Designing a nanobody against a Rhodobacterales Tat pathway signal sequence domain protein

Target sequence: MLTRSLLIGLAGLSLCVPALADEAPHLSIELNTTDSVEAGCRLTFVVEHNLASDLSDLVFETVLFDASGQVDRLTLFDFGSVPPNRPRVRQFEMADLACTDLSRVLFNGVNACSGEGIDAEMCNDLLKVRSRSEVEVLG

Starting nanobody, numbered sequentially rather than by an antibody scheme: EVQLVESGGGLVQPGRSLTLSCAASGFTGIKYPMGWYRQAPGKQRELVAAISSLSTPYADSVKGRFTISRDNAKNSIYLQMNSLRPEDTALYYCAADRIARPDAYWGQGTQVTVSS

The predicted pose of the binder on its target:
């Protein structure tokens, strides 16, 4: 009677668990709504990032375009301090600009972006923009 | 406090040149985009030219005739206006804009009148 010894070769299937865990680094700015107000147009942004530390100073140069596509103004949007992985809402009121006269917002570059291990080039490179409104957002 | 003071406005004949100046004070290490805006009677204020470290956009109506410049050492911007036309007649404002607060910083304005 021959006893067959089954050598079960444990090839260690170290399953790299598919990484759902860590997203690529990003900095997201969404124009969520525009609201007509007496003084002009109020822009509501949602800001979120997954960088390693707080952004202590997040400021973008922006270009606003009117309904004809001509530059209306060049301004700074100061998002202030933004902690990682916690969305923040920031609102800006554009004086002397009706919402119907605003066609596009261009995030033209970082004026300031600071945090531990974070610099302006990183913030420029990681920026993703979107719009839930009829106003186009570019970056 | 930020203060902007315009100068250099006046009455000029069509086809002539004028230079506007804007001196800024009270900035605390932040480099504001700055610009020239104009408002003619009964019209909305419009951008003429803006300047930052990244760009210098112009209104289409002034391209090739007007030039904006900045002297960081004097904390000033300038608008060189060549080939002036009657439609350039307006009150010209200097502005520096940072929107974390509800307002931009504006000067008092300087009048430019182009007529024969």

Nothing here is measured in a laboratory; all structures and effects on binding are computed predictions.

1. What happens to binding when the nanobody takes the swap alanine 100 to proline? Result: It is predicted to go up. In the binder's CDR3 loop, Ala100 only grazes target Asp78 and Phe92, whereas Pro100 rests against both. The ring probably adds contact surface and may also steady the loop. This variant becomes the parent, the design on which further swaps are made.

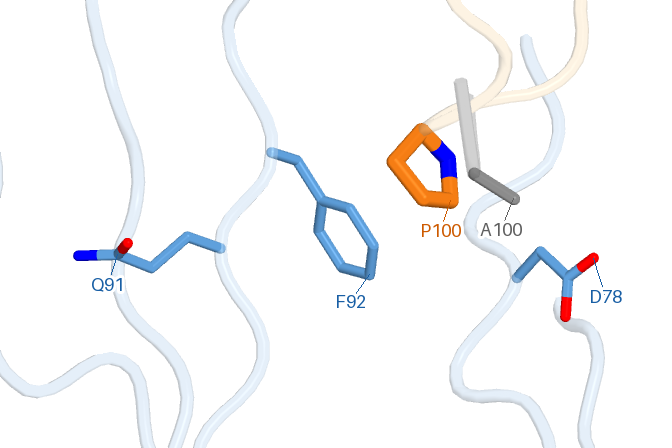
Alanine 100 to proline, with the old side chain gray, the new one orange, and target Asp78, Gln91 and Phe92 blue. The close-ups each come from a single predicted structure, whose polar contacts are dashed; the text counts only contacts that most of the models share.

2. Do tyrosine 32 to phenylalanine and leucine 54 to threonine make this a weaker binder? Result: Yes, weaker in the prediction, so the parent stays. In CDR1, either ring at 32 only brushes target Leu76. In CDR2, Leu54 lies against target Glu61 and Gly109, and Thr54 trades that packing for a hydrogen bond to Glu61. Binder Pro100 also loses its packing against target Asp78. The new bond may not repay these losses, though the two swaps cannot be separated.

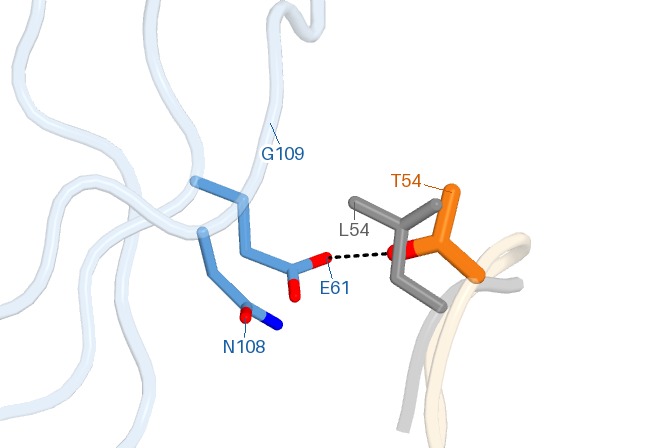
Leucine 54 to threonine, beside target Glu61, Asn108 and Gly109.

3. Do serine 52 to aspartate and proline 100 to tyrosine give the target a stronger partner than the parent? Result: No, a far weaker one is predicted, and both are dropped. In the parent, Ser52 of CDR2 hydrogen-bonds to target Glu61, and Pro100 meets target Asp78 and Phe92. The variant cannot be placed reliably, so its contacts are unknown. Aspartate may repel Glu61, or tyrosine may be too bulky.

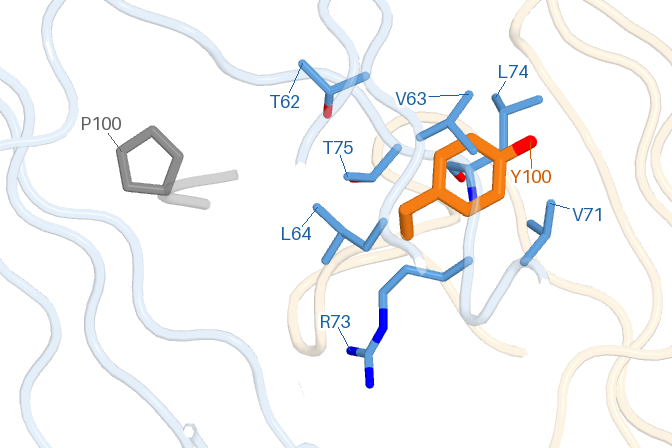
Proline 100 to tyrosine, laid onto the parent's pose, with target residues including Val63, Val71 and Leu74.

4. After proline 33 to alanine and isoleucine 99 to valine, does the binder attach better than before? Result: Yes, it is modelled to attach far better, and both swaps are kept. Like proline, Ala33 in CDR1 sits against target Leu74, Thr75 and Leu76. Val99 in CDR3 preserves the backbone-to-backbone hydrogen bonds with target Leu76 and Asp78, and the packing against Phe77, Phe92 and Met94. Binder Ser52 gains packing against target Glu61, while binder Lys31 and Asp60 lose backbone hydrogen bonds to target Asn111 and Gln70, respectively. The smaller side chains may seat more comfortably, but the contacts do not explain so large a gain.

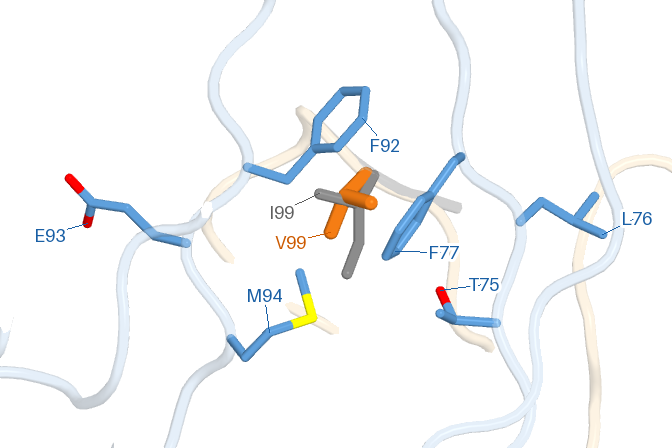
Isoleucine 99 to valine, near target Leu76, Phe77, Phe92 and Met94.

5. After serine 52 to arginine and valine 99 to leucine, does binding go down? Result: Yes, predicted binding falls sharply, and the parent stands. No dependable pose shows what becomes of Ser52's bond to target Glu61 or Val99's hold on the target strand. Arginine could complement Glu61 in charge but may not fit, and leucine branches differently from valine. Either swap could be responsible.

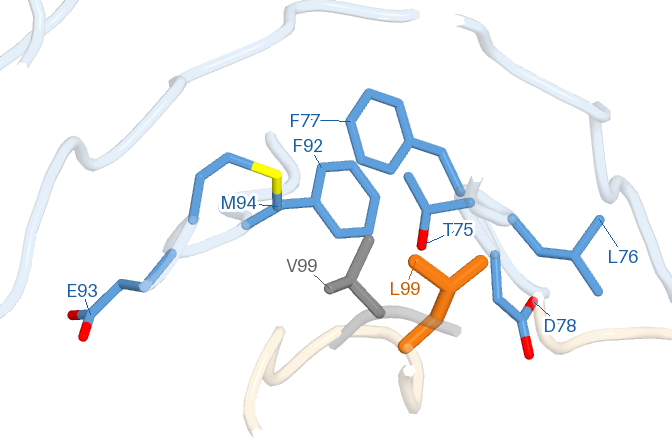
Valine 99 to leucine, with target Phe77, Asp78, Phe92 and Met94.

6. Might the aspartate 97 to serine variant be expected to bind more poorly? Result: No; predicted binding is similar, and the parent keeps Asp97. Both CDR3 side chains touch target Thr75 and hydrogen-bond to it, although binder Pro100 loses its packing against target Asp78. This step suggests that a small polar group suffices at 97, with no need for a charge.

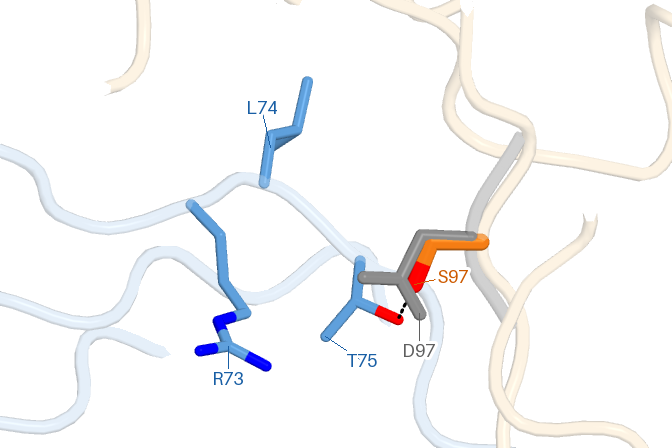
Aspartate 97 to serine, beside target Arg73, Leu74 and Thr75.

7. What happens to binding in the proline 100 to arginine variant? Result: It is predicted to drop steeply, so proline stays. Arg100 still meets target Asp78 and Phe92 and adds a hydrogen bond to the backbone of Phe79, while binder Val99 gains contact with target Thr75. However, the new positive charge lies close to target Arg90. Repulsion, perhaps with the loss of proline's rigidity, seems to outweigh the added contacts.

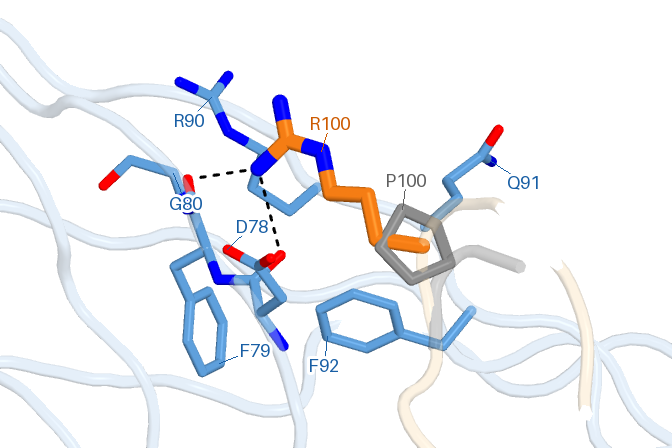
Proline 100 to arginine, with target Asp78, Phe79, Arg90 and Phe92.

8. Do isoleucine 51 to leucine and proline 57 to histidine make the nanobody a weaker binder? Result: Yes, it is computed to be weaker, and neither CDR2 swap is kept. Residue 51 hardly reaches target Leu74 in either form. Pro57 leans on both Val71 and Leu74 of the target, whereas His57 retains only Leu74. A compact nonpolar ring may suit this patch better, though the swap at 51 could also matter.

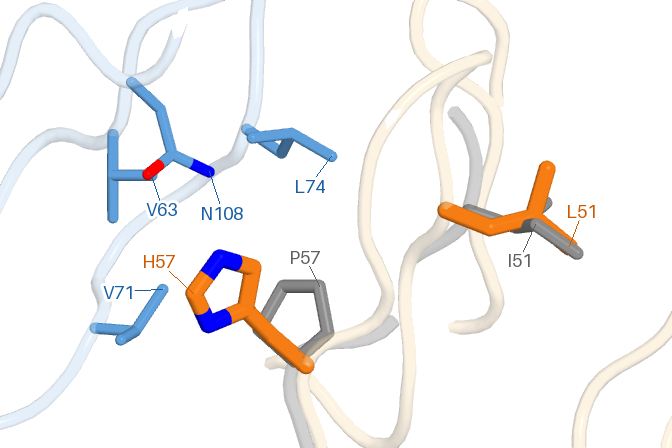
Proline 57 to histidine and isoleucine 51 to leucine, near target Val63, Val71, Leu74 and Asn108.

9. Does serine 52 to alanine give the target a stronger partner than the parent? Result: Yes, a stronger partner is predicted, and it becomes the parent. Ala52 gives up serine's hydrogen bond to target Glu61 but stays against that residue and also reaches Leu74. Meanwhile, the backbone of binder Ser55 gains a hydrogen bond to Glu61. Removing the hydroxyl may let the loop's own backbone satisfy the carboxylate.

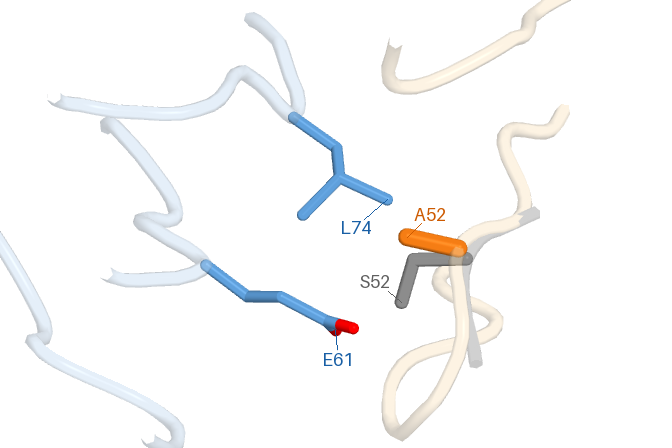
Serine 52 to alanine, beside target Glu61 and Leu74.

10. After aspartate 97 to leucine and valine 99 to lysine, does the binder attach better? Result: No, it is expected to attach far less well, and both swaps are discarded. In the parent, Asp97 touches target Thr75, and Val99 nestles against target Phe77, Phe92 and Met94. The variant has no trustworthy pose. Putting lysine's charge in that hydrophobic patch is a plausible cause, but Leu97 may contribute.

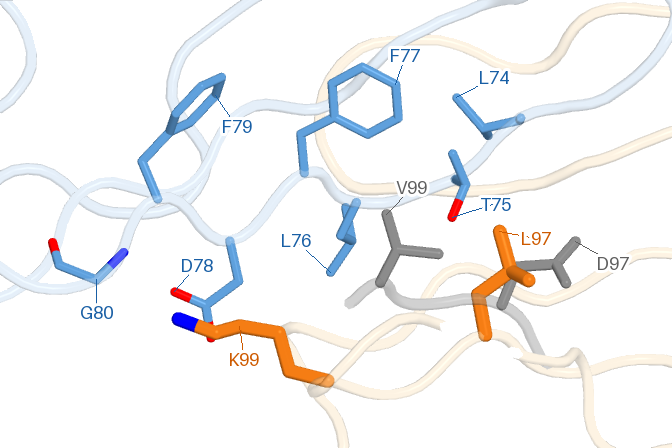
Valine 99 to lysine and aspartate 97 to leucine, laid onto the parent's pose, along target Leu74 through Gly80.

11. With alanine 33 to methionine and arginine 98 to lysine, does binding go down? Result: Yes, computed binding goes down a long way, and the parent is unchanged. Met33 keeps alanine's contacts and extends to target Glu61. In CDR3, Lys98 keeps the salt bridge to target Asp78 and contact with Leu76, but loses arginine's packing against Asp78 and backbone hydrogen bond to Thr75. Binder Ser55 loses its backbone bond to target Glu61, and binder Pro57 and Asp60 lose packing against target Val71 and Gln70, respectively. These scattered losses suggest a shifted binder, possibly wedged by methionine.

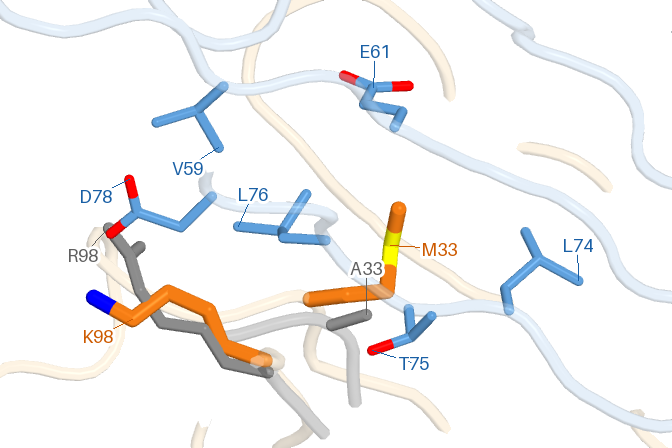
Alanine 33 to methionine and arginine 98 to lysine, with target Glu61, Leu74, Thr75, Leu76 and Asp78.

12. Might serine 53 to arginine with leucine 54 to valine be expected to bind more poorly? Result: No; it is predicted to bind better, and both CDR2 swaps are carried forward. Both positions keep their backbone hydrogen bonds to target Glu61. Arg53 adds contact with target Asn111. Val54 stays against target Gly109 but gives up packing against Glu61, which binder Ser55 now takes up. The gain may reflect arginine's reach, a snugger loop, or both.

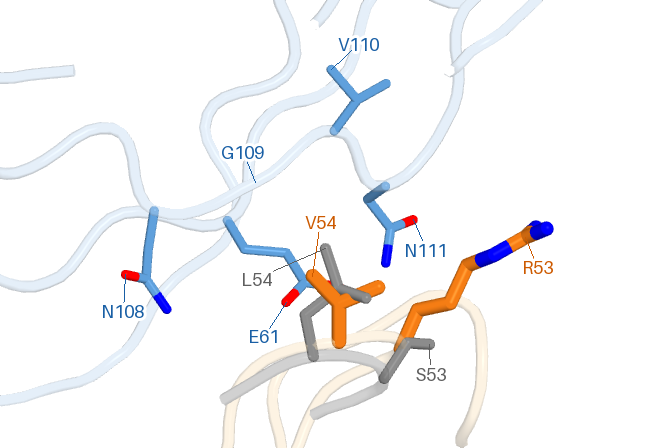
Leucine 54 to valine and serine 53 to arginine, near target Glu61, Gly109 and Asn111.

13. What happens to binding with proline 100 to glycine and proline 102 to leucine? Result: It goes down in the model, so both prolines remain. Gly100 only skims target Asp78 and Phe92, where proline sits firmly, and binder residue 102 makes no lasting contact in either form. Binder Arg101 gains packing and a salt bridge with target Asp78, apparently too little to offset the lost packing and a presumably looser CDR3.

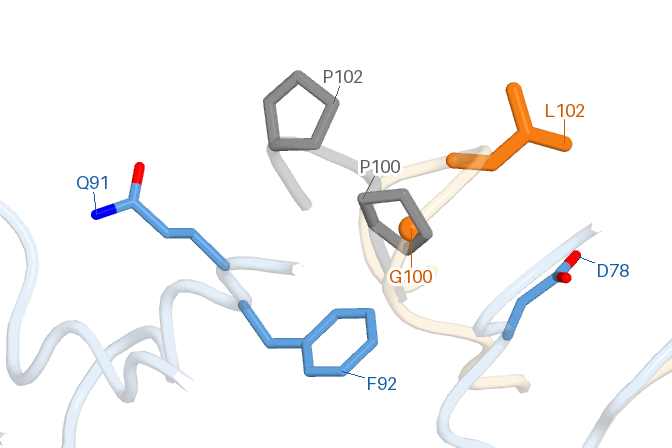
Proline 100 to glycine and proline 102 to leucine, with target Asp78, Gln91 and Phe92.

14. Do tyrosine 32 to leucine and valine 99 to glycine make a weaker binder? Result: Yes, a weaker one is predicted, and the parent stays. Residue 32 still only grazes target Leu76. Gly99 loses both valine's hydrophobic packing and its backbone bonds with target Leu76 and Asp78, suggesting that the side chain helps hold the backbone in place. Binder Ala33 and Arg98 also lose packing along that strand. Binder Lys31 gains a salt bridge to target Asp57 and contact with Val59, seemingly without making up the difference.

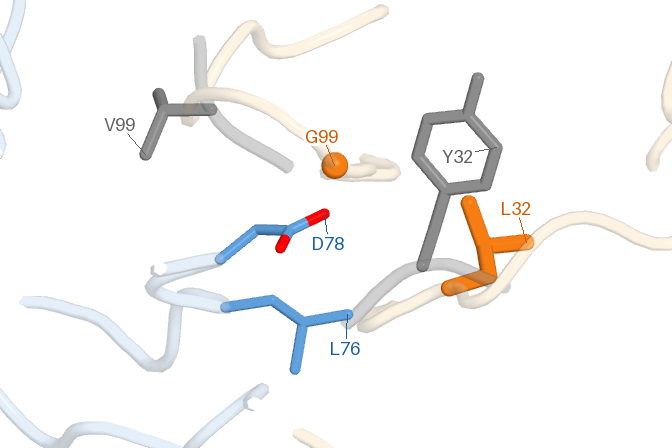
Valine 99 to glycine and tyrosine 32 to leucine, with the parent laid onto the new pose, beside target Leu76 and Asp78.

15. Do alanine 33 to aspartate and valine 99 to aspartate give the target a stronger partner? Result: No, a far weaker one is expected, and neither swap is kept. The variant's placement is uncertain. In the parent, Ala33 meets target Leu74, Thr75 and Leu76, and Val99 meets target Phe77, Phe92 and Met94. Burying carboxylates against these largely nonpolar surfaces is probably costly.

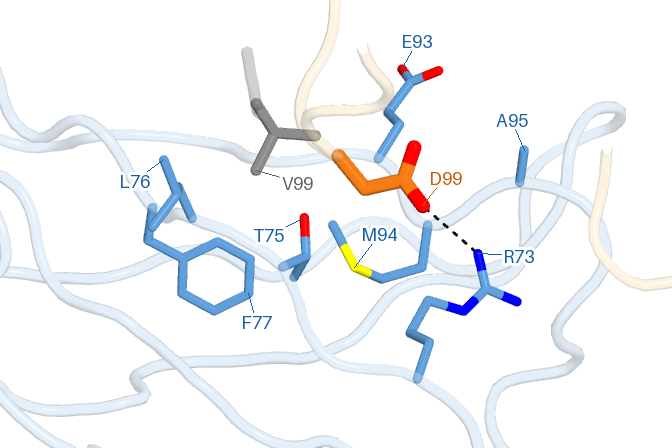
Valine 99 to aspartate, near target Thr75, Leu76, Phe77 and Met94.

The best design comes from step 12 and is predicted to bind far better than the start. It carries Ala33, Ala52, Arg53, Val54, Val99 and Pro100.

Final sequence: EVQLVESGGGLVQPGRSLTLSCAASGFTGIKYAMGWYRQAPGKQRELVAAIARVSTPYADSVKGRFTISRDNAKNSIYLQMNSLRPEDTALYYCAADRVPRPDAYWGQGTQVTVSS

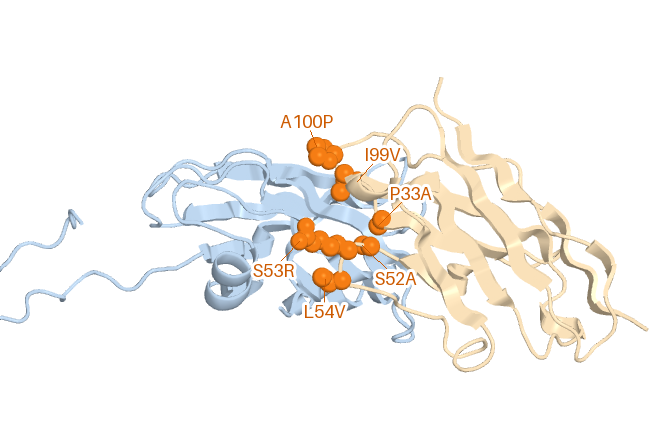
The whole final complex, with the target pale blue, the binder pale orange, and side chains that differ from the start as orange spheres.

What does this target want from a binder? The predictions favor a CDR3 that pairs its backbone with target Leu76 and Asp78 and sets a compact, beta-branched hydrophobic residue, Val99, against target Phe77, Phe92 and Met94. Beside it, they favor proline at binder position 100, Arg98 bridging to target Asp78, and a small polar residue at 97 for target Thr75.

They also favor alanine at binder positions 33 and 52, and a CDR2 whose backbone at 53 to 55 hydrogen-bonds to target Glu61, with Arg53 and Val54 reaching target Asn111 and Gly109. Binder Leu47, Ala50 and Pro57 provide nonpolar cover for target Val71 and Leu74.

The predictions disfavor arginine at binder position 100, near target Arg90. On the less certain evidence of paired swaps, they also argue against bulk or charge at 33 and 52, charge or leucine at 99, and glycine at 99 or 100.